Recognition of SdhE by a nanobody

A site made of a loose chain end and neighbouring helices poses a mixed chemical problem. A binder must find hydrogen-bond partners for exposed backbone, cover nonpolar side chains, and accommodate the charges that lie among them. The FAD assembly factor SdhE from Neisseriaceae presents such a site to the nanobody variants compared here. All structures and effects on binding come from computation, not from experiment.

Target sequence: MVTFDESAKRRIRFLTRRGLLELDILLGRFMETEFQHLSDEELVIFVEILDLPDQEFLALVNQKEQADRDDFKLILEKIRNA

Starting nanobody: EVQLLESGGGEVQPGGSLRLSCAASGFTISTSTMSWYRQAPGKQREWVSVIASHGIIGYAESVKGRFTISRDNAKNTLYLQMSSLRAEDTAVYYCAKARGGKFSLREEAYPYWGQGTLVTVKP

Structure prediction before any mutation:
């Protein structure tokens, strides 16, 4: 089982500021409403999603492409519905 | 050529501290995701801690609050500061480099490994 401390969570928050307006709006809402409720295992998945290039990330969250991984799909749905 | 050389292991009493070092060569540590793993006698190798290139740090629950991963980019060296050591922490500790800078806890993401350094916490 993995854990993230508060320093890691602050750095994760920094990585959500993408410089692409639509993503920044979606991630801003997600960070305000859902982020604090994520389990540490869900945070691992979120960090892996944040490693995606912005255009791929946007296509997945807007459902223009389908994620290959089921765990990504669950987190992307939380971002989409935030 | 990627090389990783661990040092700093030894014997310690319960509650003691050690600092492990991993001297890296053949790549720049700040652009890589680096992890510590450990393998106790007769057990599977397990993940301990990660520092990703973008600076996100994670710990296994069993070491949270007792271990601190860090890096010194000027010395190209990864560290693991261990404190409040317990008998269960006895293991060979390995430094591992991921293929790139992306965050991962999967052992398969780490093709490069050091030889390991033994930490023994007396019962």
């Amino acid at each position: 089982m993995v854990t993230f401390d508060e320093s890691a969570k602050r750095r994760i928050r920094f990585l959500t500021r993408r410089g692409l307006l639509e993503l920044d709006i979606l991630l801003g809402r997600f960070m305000e409403t859902e982020f604090q409720h994520l389990s540490d295992e869900e945070l691992v998945i979120f960090v892996e999603i944040l490693d995606l290039p912005d255009q791929e990330f946007l296509a997945l969250v807007n459902q223009k492409e389908q994620a290959d991984r089921d765990d990504f799909k669950l987190i992307l749905e939380k971002i989409r519905n935030a | 050529e990627v090389q990783l050389l661990e040092s700093g292991g030894g014997e310690v009493q319960p509650g003691g501290s050690l600092r492990l070092s991993c001297a890296a060569s053949g790549f720049t540590i700040s652009t890589s995701t680096m992890s510590w793993y450990r393998q106790a006698p007769g057990k599977q190798r397990e993940w301990v801690s990660v520092i990703a290139s973008h600076g996100i740090i994670g710990y296994a629950e069993s070491v949270k609050g007792r271990f601190t991963i860090s890096r010194d980019n000027a010395k190209n060296t990864l560290y693991l500061q261990m404190s409040s050591l317990r008998a269960e922490d006895t293991a060979v500790y390995y430094c591992a480099k991921a293929r790139g800078g992306k965050f991962s806890l999967r052992e398969e993401a780490y093709p490069y490994w050091g030889q390991g350094t033994l930490v023994t916490v007396k019962p």

Numbering runs sequentially along each chain, without an antibody scheme. The target's N-terminal segment, M1 to F4, meets the binder's framework, CDR2 and CDR3, and the two loops also reach the target's helical residues R11, I12, L15, V44, V47 and D51. Each round is compared with the parent, the best design so far.

1. K102G removes a CDR3 lysine that rests against target D51. In its presence, predicted binding appears essentially unaffected, and the parent stays. The variant cannot be placed reliably on the target, so its contacts offer no explanation.

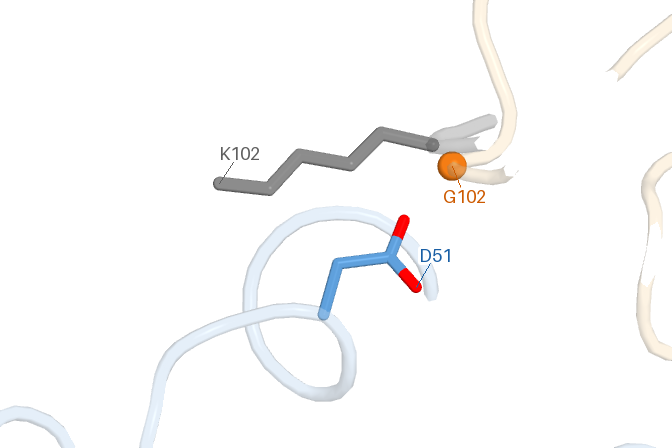
K102G beside target D51, with the old side chain in gray, the new residue in orange and the target in blue. In every panel, a dashed line is a polar contact in that particular model; some don't hold up in repeat predictions, and the text doesn't count them.

2. H54T+K102H replaces the same lysine and a CDR2 histidine, which touches target L15, hydrogen-bonds to D51 and has a backbone hydrogen bond with R11. With the pair installed, the binder is expected to prove inferior. Its pose is uncertain. Threonine may be too short to span the histidine's partners, but either replacement could be responsible.

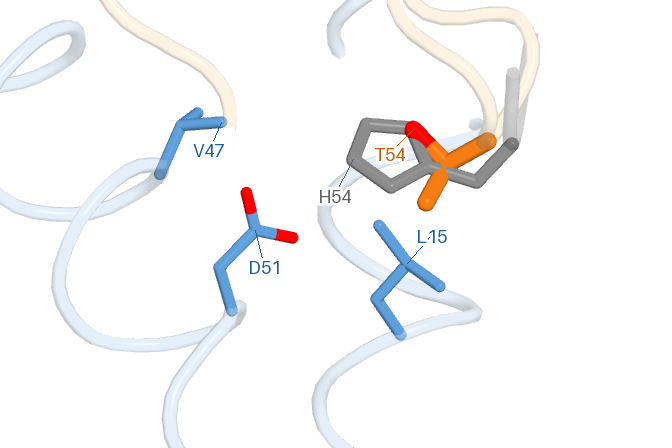
H54T with target L15, V47 and D51.

3. L105E puts a carboxylate in place of a CDR3 leucine lying against target V2 and V44. The prediction: a far better binder, which becomes the parent. E105 keeps the contact with target V2, and binder F103 moves from target V44 to V2. Binder E61 loses its packing against target M1. The shift of F103 may help, but the contacts do not readily explain so large a gain, especially as E105 sits near the like charge of target E48.

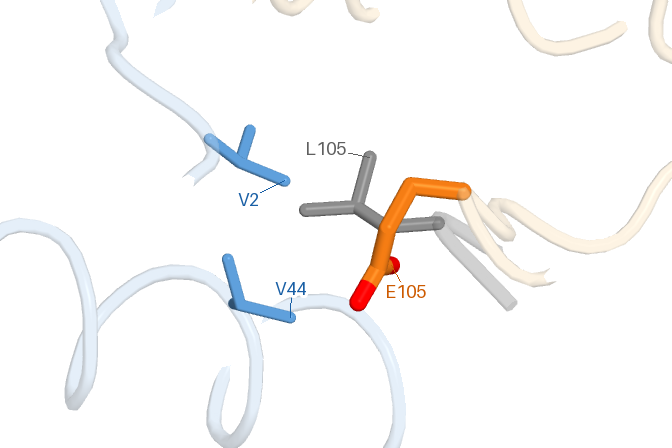
L105E with target V2 and V44.

4. H54W enlarges the CDR2 ring that meets target R11, L15 and D51. In its presence, modelled binding appears greatly diminished. No dependable pose emerges. The indole is probably too bulky to sit where histidine offers a hydrogen bond to the target's aspartate.

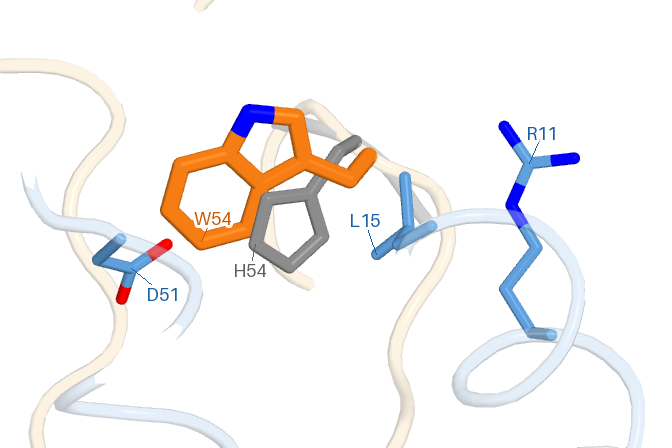
H54W laid onto the parent's pose, with target R11, L15 and D51.

5. G58I adds a branched side chain to a CDR2 glycine that only grazes target V2 and T3. With it installed, the binder is expected to prove far inferior. The geometry is unresolved, but glycine plausibly leaves room for the target's N-terminal segment to lie along the binder's backbone. A residue with little contact can still matter for the space it leaves.

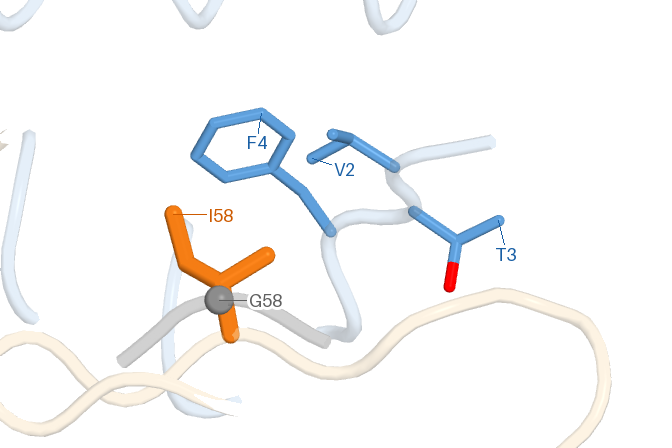
G58I with target V2, T3 and F4.

6. H54N substitutes a small amide for the imidazole that contacts target R11, L15 and D51. The prediction: likely a better binder, and it becomes the parent, retaining L105E. N54 keeps the backbone bond with target R11 and the contact with L15, but not the bond to D51. Binder I56 also loses touch with target R11. A compact polar group may fit more easily beside that isoleucine, though the lost contacts do not themselves explain a gain.

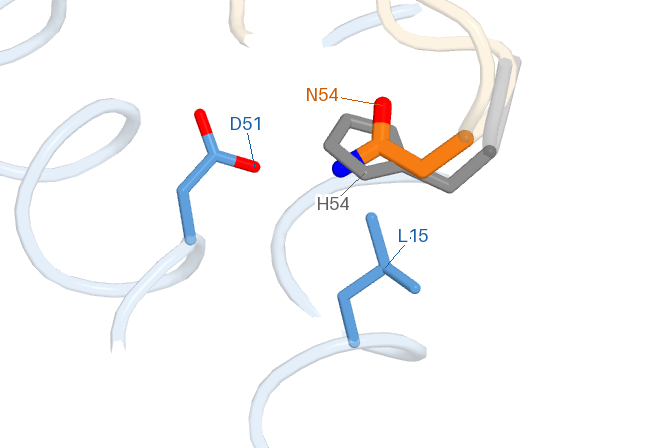
H54N with target L15 and D51.

7. I56V trims a carbon from the CDR2 residue nestled among target F4, I12, L15 and V47. In its presence, computed binding appears sharply diminished. The variant has no trustworthy pose. In this parent, with asparagine at binder position 54, valine may leave the nonpolar patch underfilled.

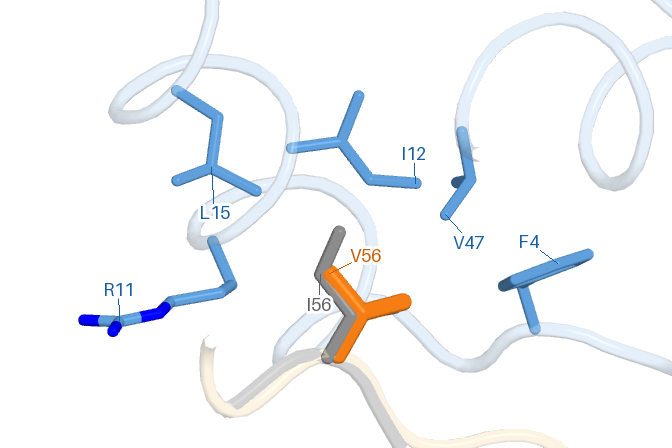
I56V with target F4, R11, I12, L15 and V47.

8. N54Q lengthens the amide residue that touches target L15 and shares a backbone hydrogen bond with R11. With it installed, the binder is predicted to prove inferior. Both interactions persist, so the contacts do not account for the decline. The more flexible glutamine may cost more to order while gaining nothing.

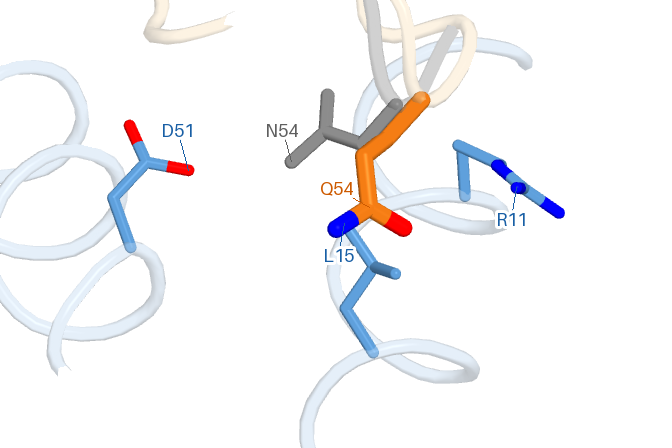
N54Q with target R11, L15 and D51.

9. G58Q+E105L replaces the glycine skirting target V2 and T3 and restores leucine where glutamate touches target V2. The prediction: a far poorer binder than the parent. Its placement is uncertain. Both replacements may contribute, since one reverses the favourable change of round 3 and the other fills the space examined in round 5.

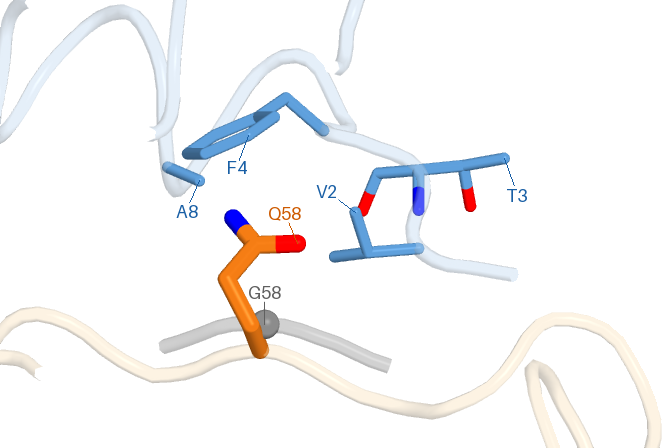
G58Q with target V2, T3, F4 and A8.

10. K102W+F103Y alters adjacent CDR3 residues. The lysine lies against target D51, while the phenylalanine covers target V2, F4 and V47 and has a backbone hydrogen bond with D51. In the presence of the pair, predicted binding appears much diminished, and no reliable complex forms in the model. Losing a positive charge near the aspartate, adding bulk, or burying a hydroxyl could each be costly.

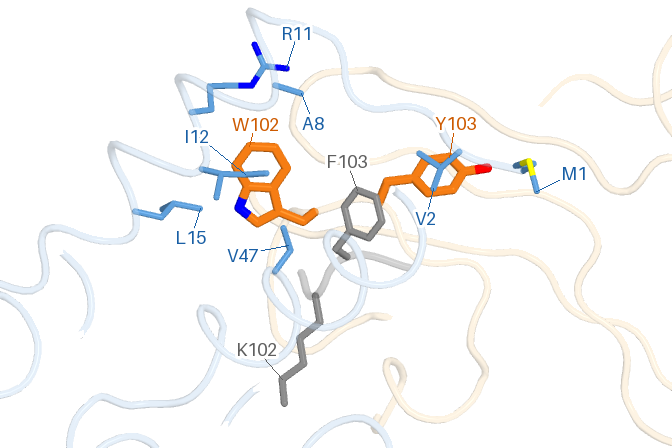
K102W+F103Y with target M1, V2, A8, R11, I12, L15 and V47.

11. G58S+K102R adds a small side chain near target V2 and T3 and exchanges the cation beside target D51. With both installed, the binder is expected to prove far inferior. The new contacts cannot be assigned. Even serine may crowd the target's N-terminal segment, although an effect of arginine cannot be excluded.

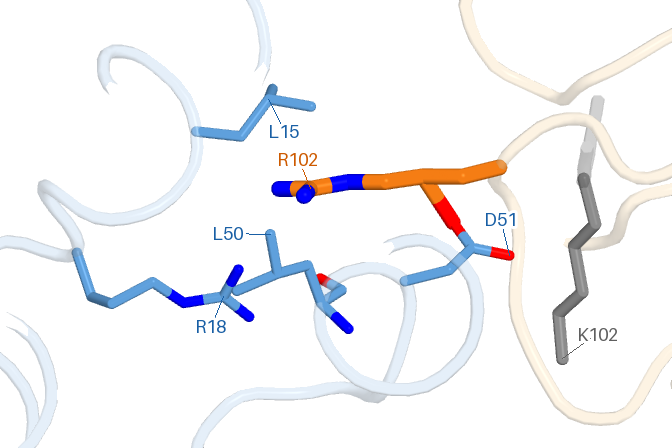
K102R with target L15, R18, L50 and D51.

12. G58Y places an aromatic ring on the glycine that brushes target V2 and T3. The prediction: a much poorer binder than the parent. No pose is well supported. As with isoleucine, obstruction is the likely cause, with any added nonpolar surface failing to repay the loss of close approach.

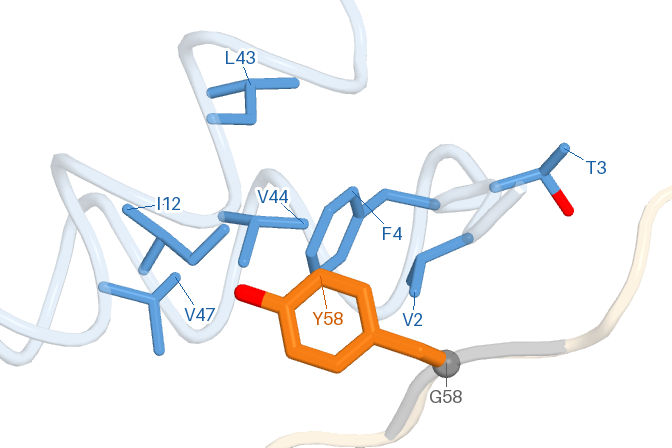
G58Y laid onto the parent's pose, with target V2, T3, F4, I12, L43, V44 and V47.

13. I56E+F103Y changes the isoleucine touching target F4, I12, L15 and V47 and the phenylalanine touching target V2, F4 and V47. In their presence, modelled binding appears greatly diminished. The arrangement is left undefined. A carboxylate and a hydroxyl would probably shed water without finding good partners on this nonpolar surface, but their separate costs are unknown.

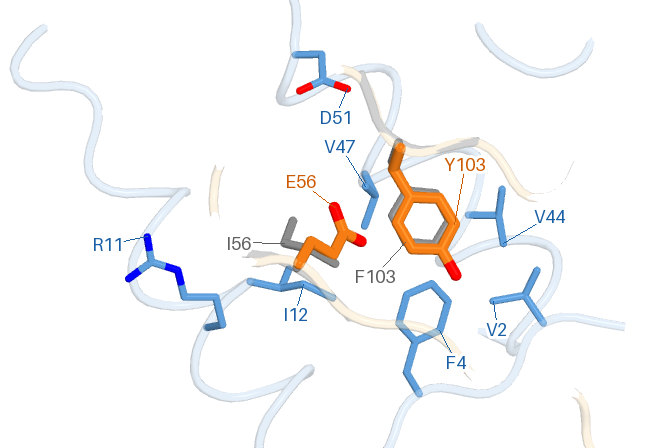
I56E+F103Y laid onto the parent's pose, with target V2, F4, R11, I12, V44, V47 and D51.

14. Y59F removes the hydroxyl from a CDR2 tyrosine joined to target T3 through backbone hydrogen bonding. With it installed, the binder is predicted to prove inferior. That bonding survives, and binder N54 even gains a hydrogen bond to target D51. The contacts therefore leave the preference for tyrosine unexplained.

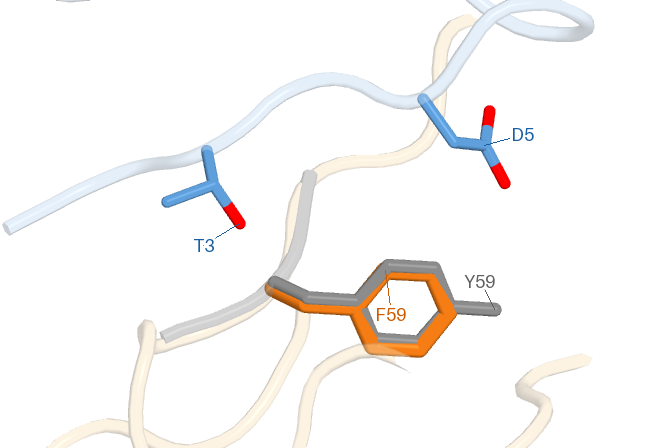
Y59F with target T3 and D5.

15. N54H+I56V restores histidine where asparagine meets target R11 and L15, and shortens the isoleucine among target F4, I12, L15 and V47. The prediction: likely a better binder, and the pair is carried forward. H54 regains the hydrogen bond to target D51, while V56 keeps target F4, I12 and V47 and trades L15 for R11. Rounds 6 and 7 disfavour each change separately, so the positions appear coupled. Perhaps they share a limited space, in which the larger histidine suits the smaller valine.

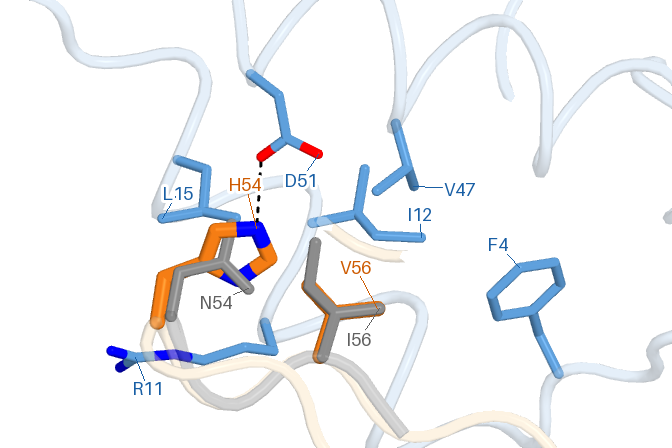
N54H+I56V with target F4, R11, I12, L15, V47 and D51.

16. K102G removes the lysine lying against target D51, now from the new parent. In its presence, computed binding appears strongly diminished. Glycine scarcely reaches the aspartate, although binder F103 gains contact with target V44. The same replacement is neutral in round 1, so the lysine's packing and charge seem to matter in a setting created by L105E, I56V or both.

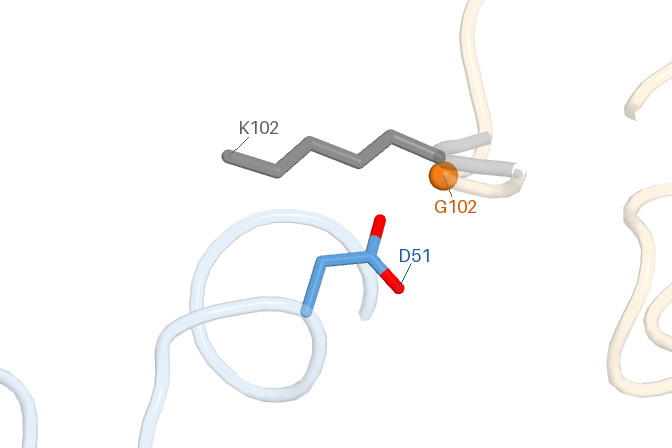
K102G with target D51.

17. V56Y+K102E replaces the valine among target F4, R11, I12 and V47 and reverses the charge beside target D51. With both installed, the binder is expected to prove far inferior. No convincing pose is found. Tyrosine may overfill the patch and glutamate may repel the aspartate, but this round cannot separate the effects.

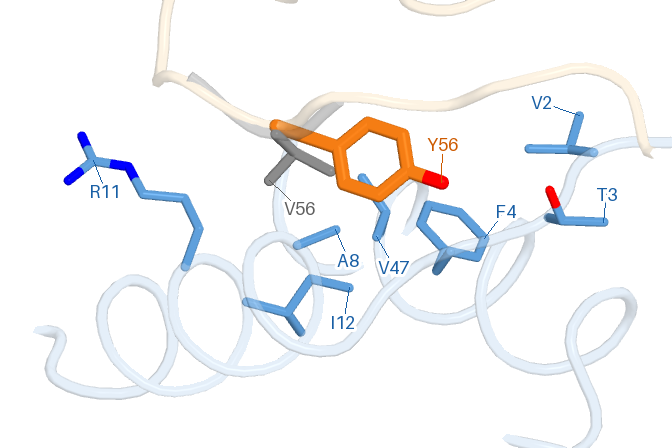
V56Y laid onto the parent's pose, with target V2, T3, F4, A8, R11, I12 and V47.

18. H54F puts a nonpolar ring in place of the histidine that engages target R11, L15 and D51. The prediction: a far poorer binder than the parent. Its position on the target is unsettled. Phenylalanine is larger and its side chain cannot donate a hydrogen bond, which suggests that compactness and polarity count for more here than aromaticity.

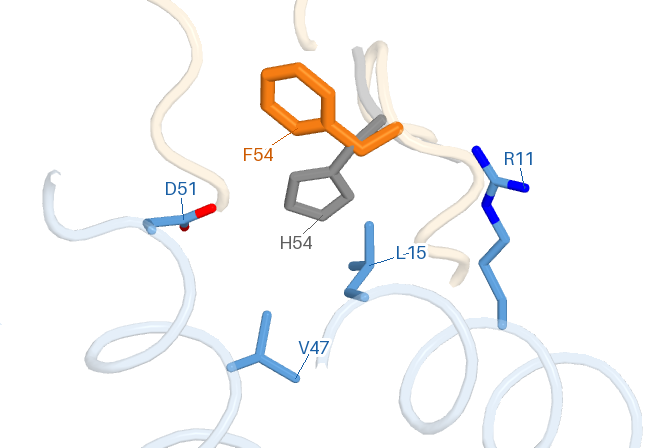
H54F laid onto the parent's pose, with target R11, L15, V47 and D51.

The best design is that of round 15, which differs from the start by I56V+L105E. It is predicted to bind far better than the start, and its interface is modelled with confidence.

Final nanobody: EVQLLESGGGEVQPGGSLRLSCAASGFTISTSTMSWYRQAPGKQREWVSVIASHGVIGYAESVKGRFTISRDNAKNTLYLQMSSLRAEDTAVYYCAKARGGKFSEREEAYPYWGQGTLVTVKP

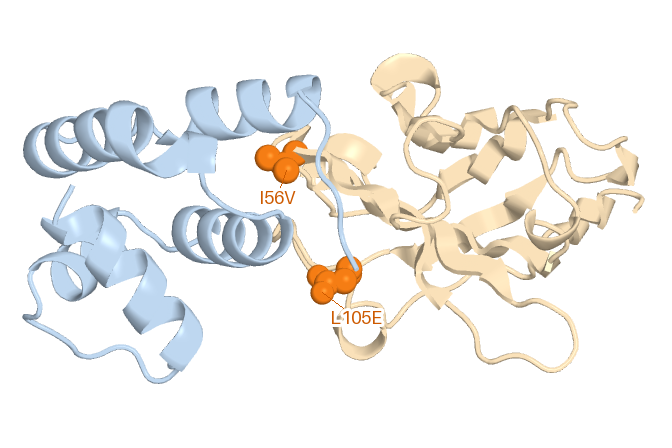
The whole final complex, with the target in pale blue, the binder in pale orange and the side chains that differ from the start as orange spheres.

The predictions favour a binder that lies close along the target's N-terminal segment. Binder Y59 and E61 pair backbone to backbone with target T3 and M1, respectively, while framework W47 and K64 support target V2 and T3. Tyrosine is preferred to phenylalanine at binder position 59, and every variant with a side chain at 58 fares much worse. At binder position 105, glutamate is strongly favoured over leucine, for reasons the contacts leave open.

Over the nonpolar patch around target F4 and V47, the favoured binder places F103 and a branched aliphatic residue at 56, matched to a compact polar residue at 54. Valine with histidine ranks best, followed by isoleucine with asparagine. It also keeps K102 beside target D51. The predictions advise against large rings at binder position 54 and against choosing 54 and 56 independently. Less certainly, since these occur only in combinations, they also disfavour charge or bulk at 56 and a hydroxyl at 103.